# A nanobody against a Pseudomonas type III secretion protein

The target, a Pseudomonas type III secretion protein or one domain of it: MHSRGQSYARSGQERRGLTYLLMAYRICPDDIHILRSLIALFTQSGDGRRALNALDYLIGLEGEHPCHALLRSRALWVSGDHAGARECFSRHLLGPAPPRTSNP

The starting nanobody: QVQLQESGGGLVQAGGSLRLSCAASGTDEDIDYMGWYRQAPGKERELVAGIIKNKGRFYADSVKSRFTISRDNAKNTVYLQMNSLKPEDTAVYYCAAGLDIFAGPKYWGQGTQVTVSS

Computed backbone of the complex, before any changes:
Amino acid sequence: MHSRGQSYARSGQERRGLTYLLMAYRICPDDIHILRSLIALFTQSGDGRRALNALDYLIGLEGEHPCHALLRSRALWVSGDHAGARECFSRHLLGPAPPRTSNP
Amino acid sequence: QVQLQESGGGLVQAGGSLRLSCAASGTDEDIDYMGWYRQAPGKERELVAGIIKNKGRFYADSVKSRFTISRDNAKNTVYLQMNSLKPEDTAVYYCAAGLDIFAGPKYWGQGTQVTVSS
């Protein structure tokens, strides 16, 4: 009962969290912390399309950031683009290019 | 049904400036998002700048500090001021609009060519 009740409460908190974040977004549409939370919730709920669109907006606000590859990989996976997701994940594991590597 | 009409494209020398305009017509819907995308030959269409209502402005890294987006919500018109233009900015620029940024662009203009010569 406790784990089932916790699961239900978390699911309800997630819906309230999404509603709250969407309200906060409407007030403050350029807050990067709100957007990161929205991307996570869209991905967690399986809505990869909205997660990808939100990520493009986030990148447009803060510029390129190392964590963006991981966020994109997760969003692509839940969208069904598993090949694209694996490619993005491989880039995340490799990180930024080594200083002297400009070829292969 | 929303229609978008771009204007202001053209040929300009590197370091020069252009101002793009995009007017939305047929607007029975609340348009929350308007923005500019560009596509160079052989490349994917990419975000340049966007504006949510008249507050949430965002830009691609390659154009930050050089481009400024603005919007007249009463006229459903968005503007892109492009300064310090580089040859790399050469592309067809497309206006886009949507009901919200998370759903993505719903309406697209036909595009206006911007060519930046060295």
């Amino acid at each position: 009962m406790h784990s089932r009740g916790q699961s239900y409460a978390r699911s309800g908190q997630e819906r309230r969290g999404l509603t709250y974040l969407l309200m906060a977004y409407r007030i403050c549409p350029d807050d990067i912390h709100i957007l990161r939370s929205l991307i996570a919730l869209f991905t967690q709920s399986g809505d990869g399309r909205r997660a990808l669109n939100a990520l493009d907006y986030l990148i447009g606000l803060e510029g390129e950031h190392p964590c963006h590859a991981l966020l994109r990989s997760r969003a692509l996976w839940v969208s069904g683009d598993h090949a694209g997701a694996r490619e993005c994940f491989s880039r995340h594991l490799l990180g930024p290019a080594p200083p002297r590597t400009s070829n292969p | 049904q929303v229609q978008l009409q771009e204007s202001g494209g053209g040929l300009v020398q590197a370091g020069g400036s252009l101002r793009l305009s995009c007017a939305a017509s047929g607007t029975d819907e609340d348009i929350d998002y308007m923005g500019w995308y560009r596509q160079a030959p052989g490349k994917e269409r990419e975000l340049v700048a966007g504006i949510i209502k008249n507050k949430g402005r965002f830009y691609a890294d390659s154009v930050k500090s050089r481009f400024t987006i603005s919007r007249d919500n009463a006229k459903n018109t968005v503007y892109l001021q492009m300064n310090s233009l580089k040859p790399e900015d050469t592309a067809v620029y497309y206006c886009a609009a949507g009901l919200d940024i998370f759903a993505g662009p719903k309406y697209w203009g036909q595009g206006t060519q911007v060519t930046v010569s060295s």

The site is mostly helical. From the binder's CDR3 loop, F102 sits in a pocket lined by target L22, Y25, L35, L38, F42, R50 and A54, and its backbone hydrogen-bonds to target N53. Nearby, binder I52, F58 and I101 gather around target Y57.

The structures are all models, so every effect on binding is a prediction. Numbering is sequential along each chain, with no antibody scheme. Each trial makes replacements in the working design, the best binder so far.

## CDR3 and the helical pocket

Does K53H with F102Y and G104D at least match the starting design? No, it is predicted to fall far short. The variant has no reliable placement on the target. Tyrosine's hydroxyl may suit the greasy pocket poorly, though the other replacements could also be responsible.

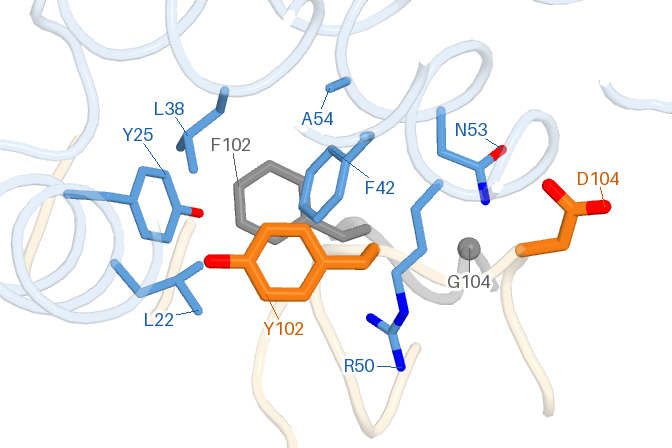
F102Y and G104D overlaid near target L22, F42 and N53, with old side chains gray, new ones orange and target residues blue. Only one of the repeated predictions is pictured each time, with dashes for its possible hydrogen bonds; some don't hold up in repeat predictions, and the text doesn't count them.

What happens to binding with I51K and I101P? It likely goes up. The binder shifts, and position 101 trades target Y57 for packing on L22 and Y25 and a backbone hydrogen bond to R50. Proline may usefully stiffen the loop, but K51, despite making no steady contact, could contribute too. Both enter the working design.

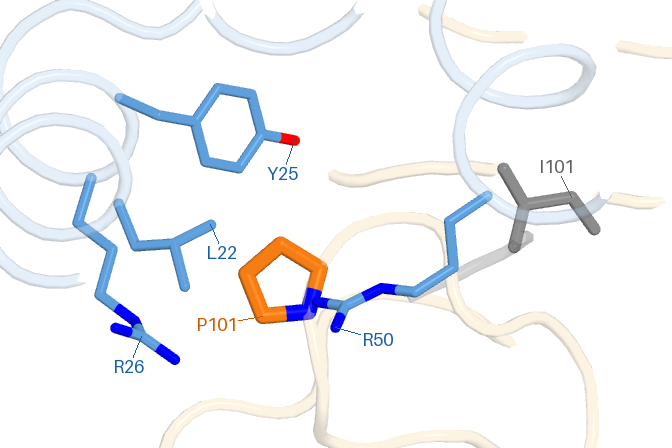
I101P overlaid beside target L22, Y25 and R50.

## CDR2 and the surface around target Y57

What should we expect from D32L, G56K and F58I? Probably much weaker binding. No dependable pose emerges. Leucine cannot keep binder D32's hydrogen bond to target Y25, and isoleucine removes the ring lying against target D56 and Y57.

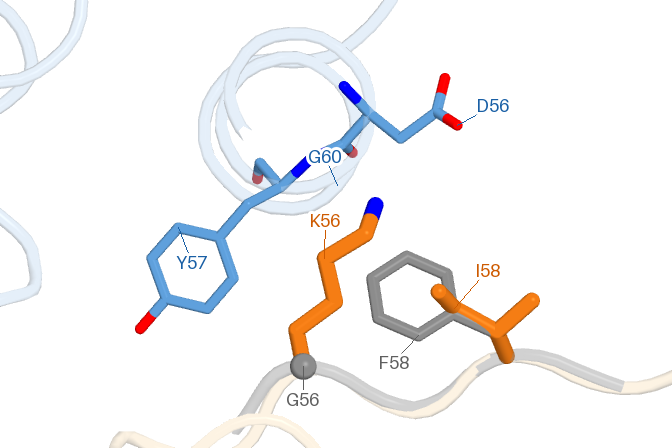
F58I and G56K overlaid near target D56, Y57 and G60.

Do I52T, K55G and A103S improve affinity? No, predicted affinity is poorer. T52 still touches target Y57, but glycine gives up K55's salt bridge to target D30. As the binder shifts, P101 and position 103 lose their backbone hydrogen bonds to target R50 and R49, respectively.

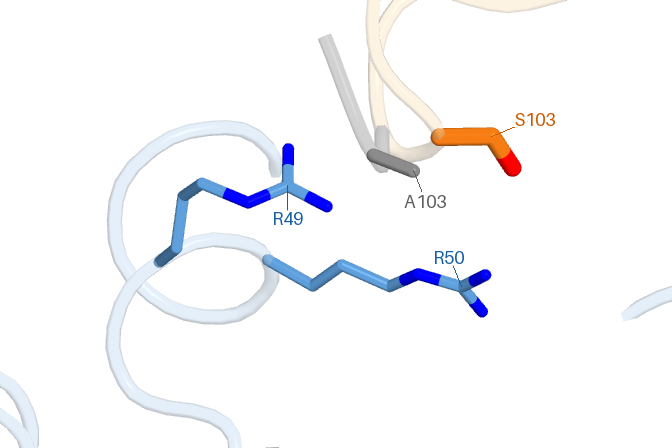
A103S beside target R49 and R50.

Can D32W, F58D and P101T keep up with the working design? No, they fall far behind in the prediction. T101 retains proline's contacts, while W32 swaps a hydrogen bond to target Y25 for packing. Binder D58 loses hold of the target, perhaps repelled by target D56.

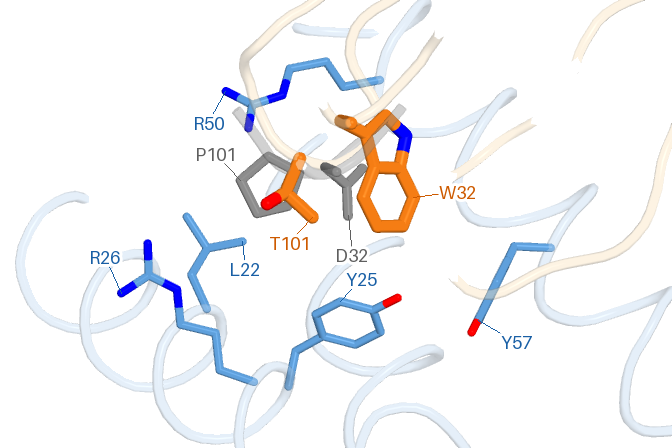
P101T and D32W near target L22, Y25, R50 and Y57.

Where does binding go with F58E and P101V? It likely drops sharply. The model cannot settle on a pose. An acid again replaces the ring beside target D56, although valine's effect on the loop cannot be separated out.

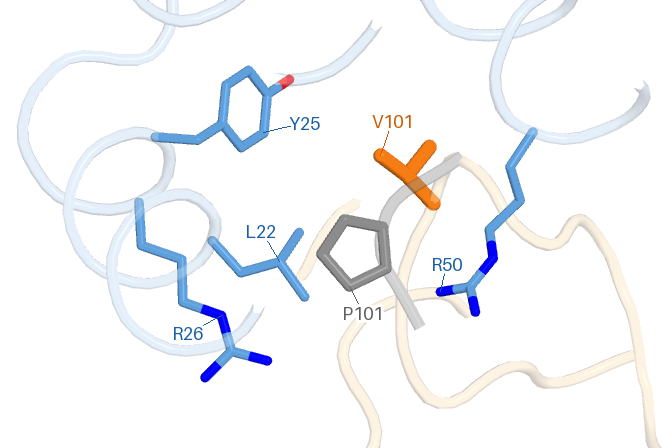
P101V near target L22, Y25 and R50.

## CDR3 along the target's helices

What might L99I and F102Y do to binding? Probably weaken it greatly. The complex has no convincing arrangement. Binder L99 only grazes target R26, so suspicion falls on adding a hydroxyl to F102, which rests against target L35 and F42.

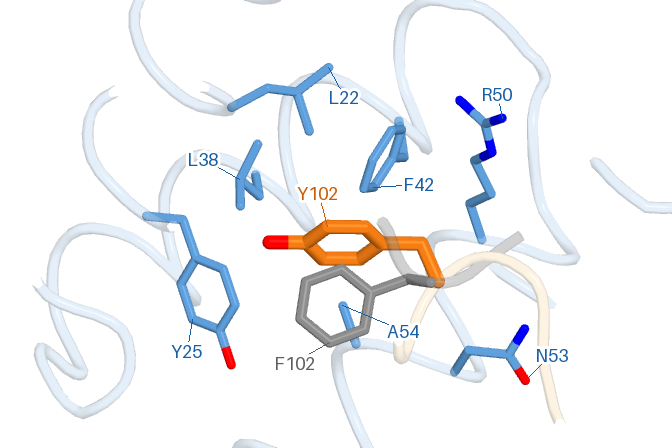
F102Y among target L22, Y25, L38 and F42.

Is affinity better with I52W, P101M and A103W? No, it is expected to be far poorer. All three enlarge residues that already touch the target, at Y57, Y25 and R50 respectively. Crowding could explain why no clear pose appears.

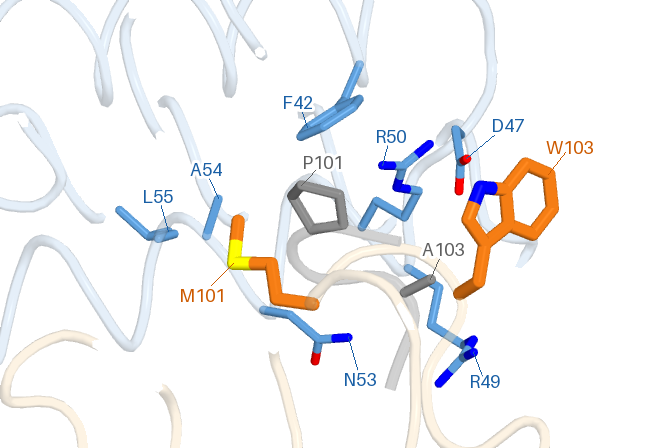
P101M and A103W overlaid near target F42, R49, R50 and N53.

Do K55G, P101L and A103S meet the working design's standard? Yes, and they are predicted to surpass it. In a shifted pose, L101 leaves target L22 and Y25 for N53 and Y57, and S103 hydrogen-bonds to target R50. The salt bridge from position 55 goes, but binder G56 gains backbone hydrogen bonds to target D30 and Y57.

All three are carried forward. K55G and A103S fared worse alongside I52T and P101, so their value seems to depend on their company.

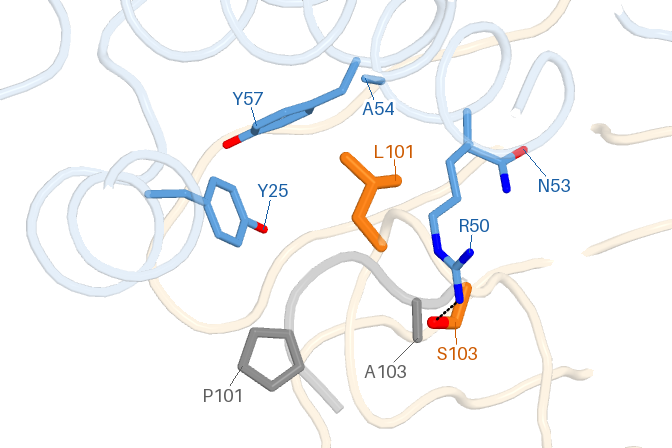
P101L and A103S overlaid near target R50, N53 and Y57.

## The CDR2 turn and the CDR3 tip

How does binding respond to G55V, G56A and R57K? It likely falls steeply. No trustworthy pose remains. Glycine allows backbone angles that other residues resist, so these replacements may distort the turn that hydrogen-bonds to target D30 and Y57.

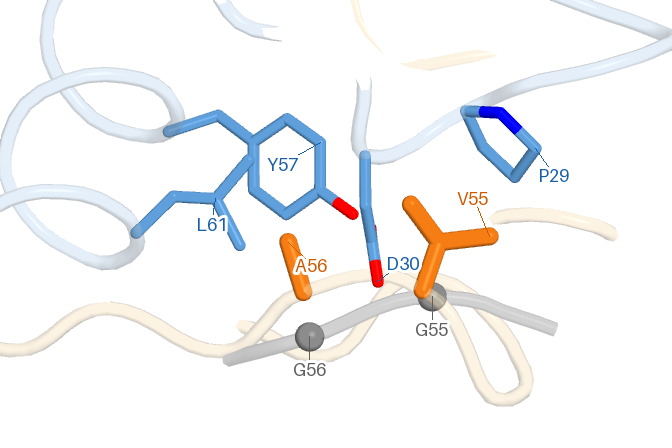
G56A and G55V overlaid near target P29, D30 and Y57.

What would F58H, F102T and G104D do? Probably weaken binding severely. The binder's position becomes uncertain. Threonine is likely too small and polar to fill the pocket as F102 does, and the ring against target Y57 turns more polar too.

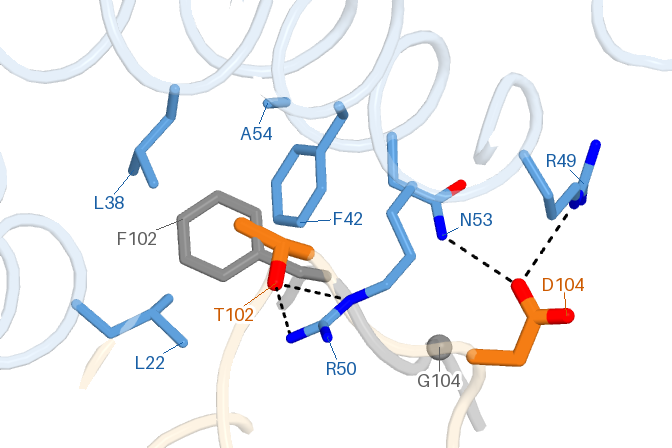
F102T and G104D near target L38, F42, R50 and N53.

Do E29S, I52T and L101P raise affinity? No, computed affinity is far lower. The model finds no firm placement. Binder E29 has no steady contact to lose, but the other replacements shrink side chains packed on target Y57.

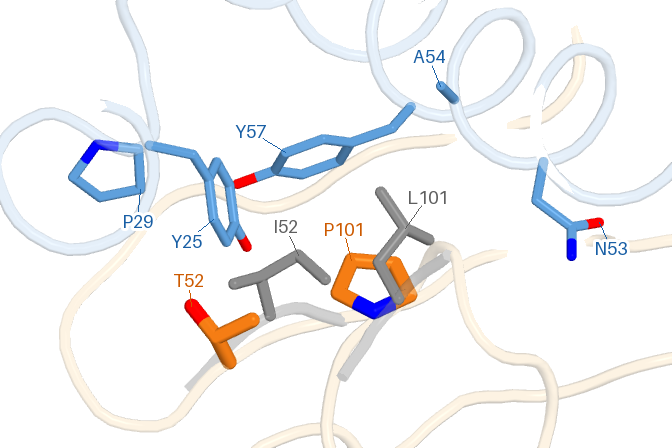
L101P and I52T near target Y25, N53 and Y57.

Is a variant with D32I, G55P and G104Q at least as good as the working design? No, it is predicted to be much worse. It lacks a credible pose. Isoleucine cannot preserve the hydrogen bond to target Y25, and losing two glycines may strain the loops.

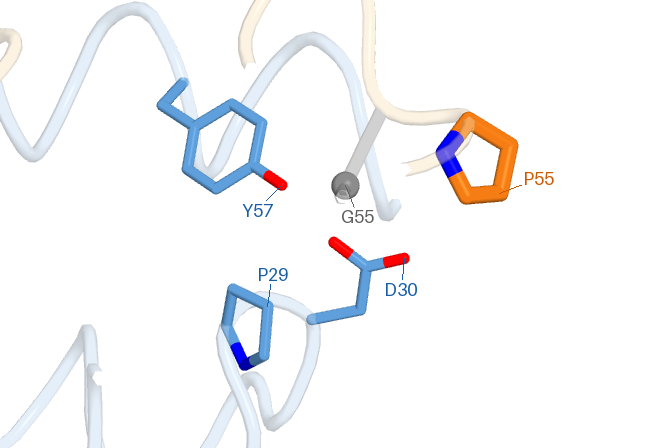
G55P overlaid near target P29, D30 and Y57.

What becomes of binding with G55N, R57M and F102M? It likely declines sharply. Again the pose is unresolved. Methionine is hydrophobic but lacks F102's flat, rigid ring, and the simultaneous CDR2 changes leave the cause open.

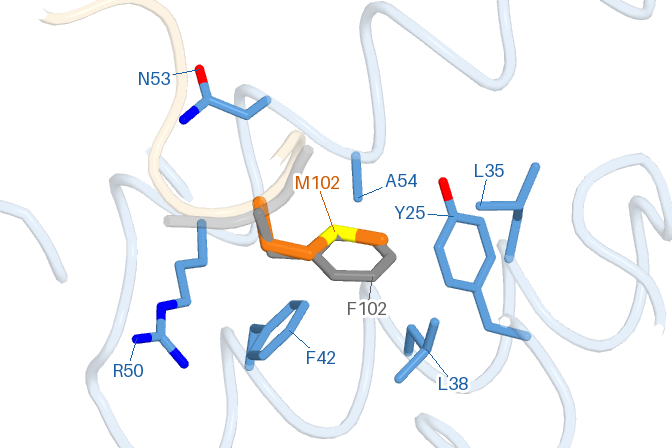
F102M among target Y25, L35, L38 and F42.

## The loops around target Y25 and Y57

What effect should F58K and L101P have? Probably a large loss of binding. K58 merely brushes target D56, and P101 packs on target Y25. Target Y57 thus loses both packing partners, plus its hydrogen bond with binder G56. A new salt bridge from binder D30 to target R26 apparently cannot compensate.

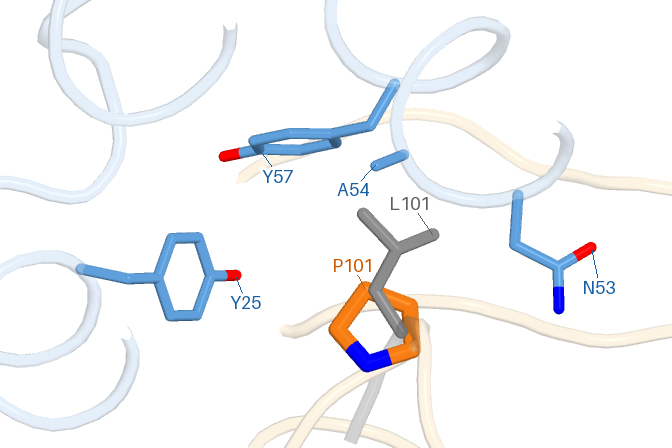
L101P near target Y25, N53 and Y57.

Do Y33E, F58K and L101P together give better affinity? Yes, modelled affinity is better. Where binder Y33 makes no steady contact, E33 packs against target Y57 and hydrogen-bonds to it. K58 and P101 now reach Y57 too, K51 bonds to it through the backbone, and I52 gains target Y25, while binder G56 loses its hydrogen bonds.

Only Y33E separates this trial from the previous one, so it earns the credit in this background, plausibly by anchoring target Y57. All three join the working design.

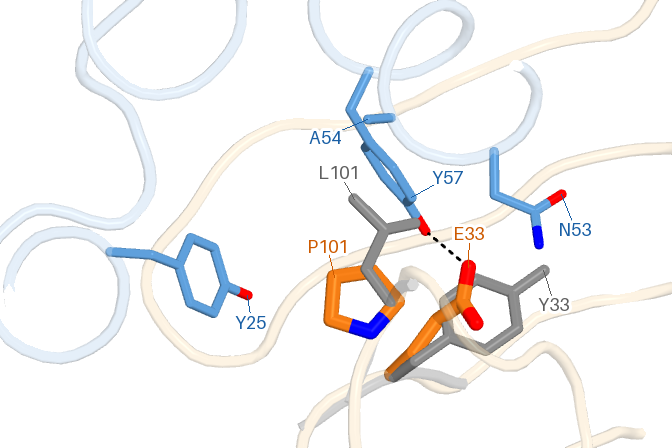
L101P and Y33E near target Y25, N53 and Y57.

Do I52T, N54G and G56L clear the bar? Yes, they roughly match the working design in predicted binding. L56 adds packing on target P29, D30, L35, Y57 and L61, but T52 loses target Y25 and K51 loses its hydrogen bond. Gains and losses may cancel, and the working design stays unchanged.

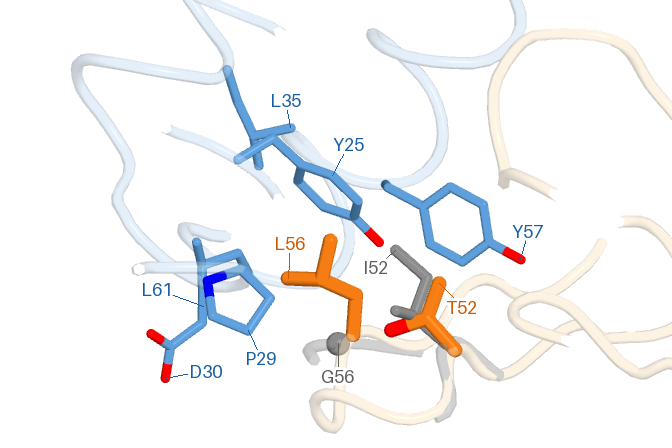
G56L and I52T near target Y25, P29, D30, Y57 and L61.

## The whole interface

The best design carries Y33E, I51K, K55G, F58K, I101P and A103S. It is predicted to bind far better than the start, with a confidently modelled interface.

Its sequence: QVQLQESGGGLVQAGGSLRLSCAASGTDEDIDEMGWYRQAPGKERELVAGKIKNGGRKYADSVKSRFTISRDNAKNTVYLQMNSLKPEDTAVYYCAAGLDPFSGPKYWGQGTQVTVSS

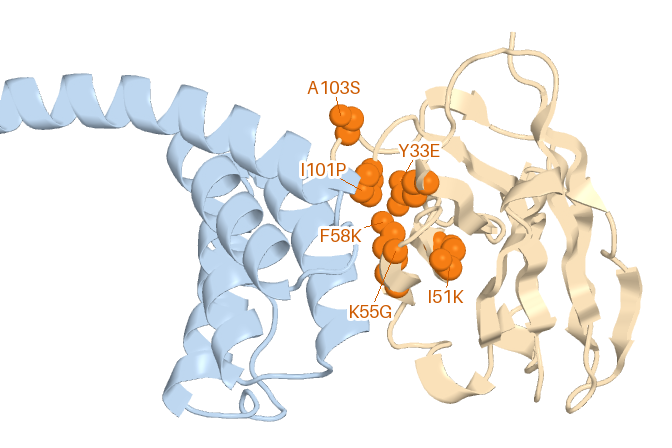
The final complex, with the target pale blue, the binder pale orange and side chains that differ from the start as orange spheres.

The predictions favor phenylalanine at binder position 102, filling the pocket around target L22, L35, L38 and F42. Every variant with tyrosine, threonine or methionine there fares far worse, though none changes that position alone.

They also favor engaging both target tyrosines. Acidic side chains at binder 32 and 33 hydrogen-bond to target Y25 and Y57, respectively, while hydrophobic I52 and P101 pack against both rings. Position 58 appears to need a side chain that reaches target D56 and Y57: phenylalanine, or lysine when E33 is present.

The changes to be wary of, all tested only in combination, are acids at binder 58, hydrophobic replacements of D32, tryptophans at 52 and 103, and giving up glycine at 104 or, once it is in place, at 55.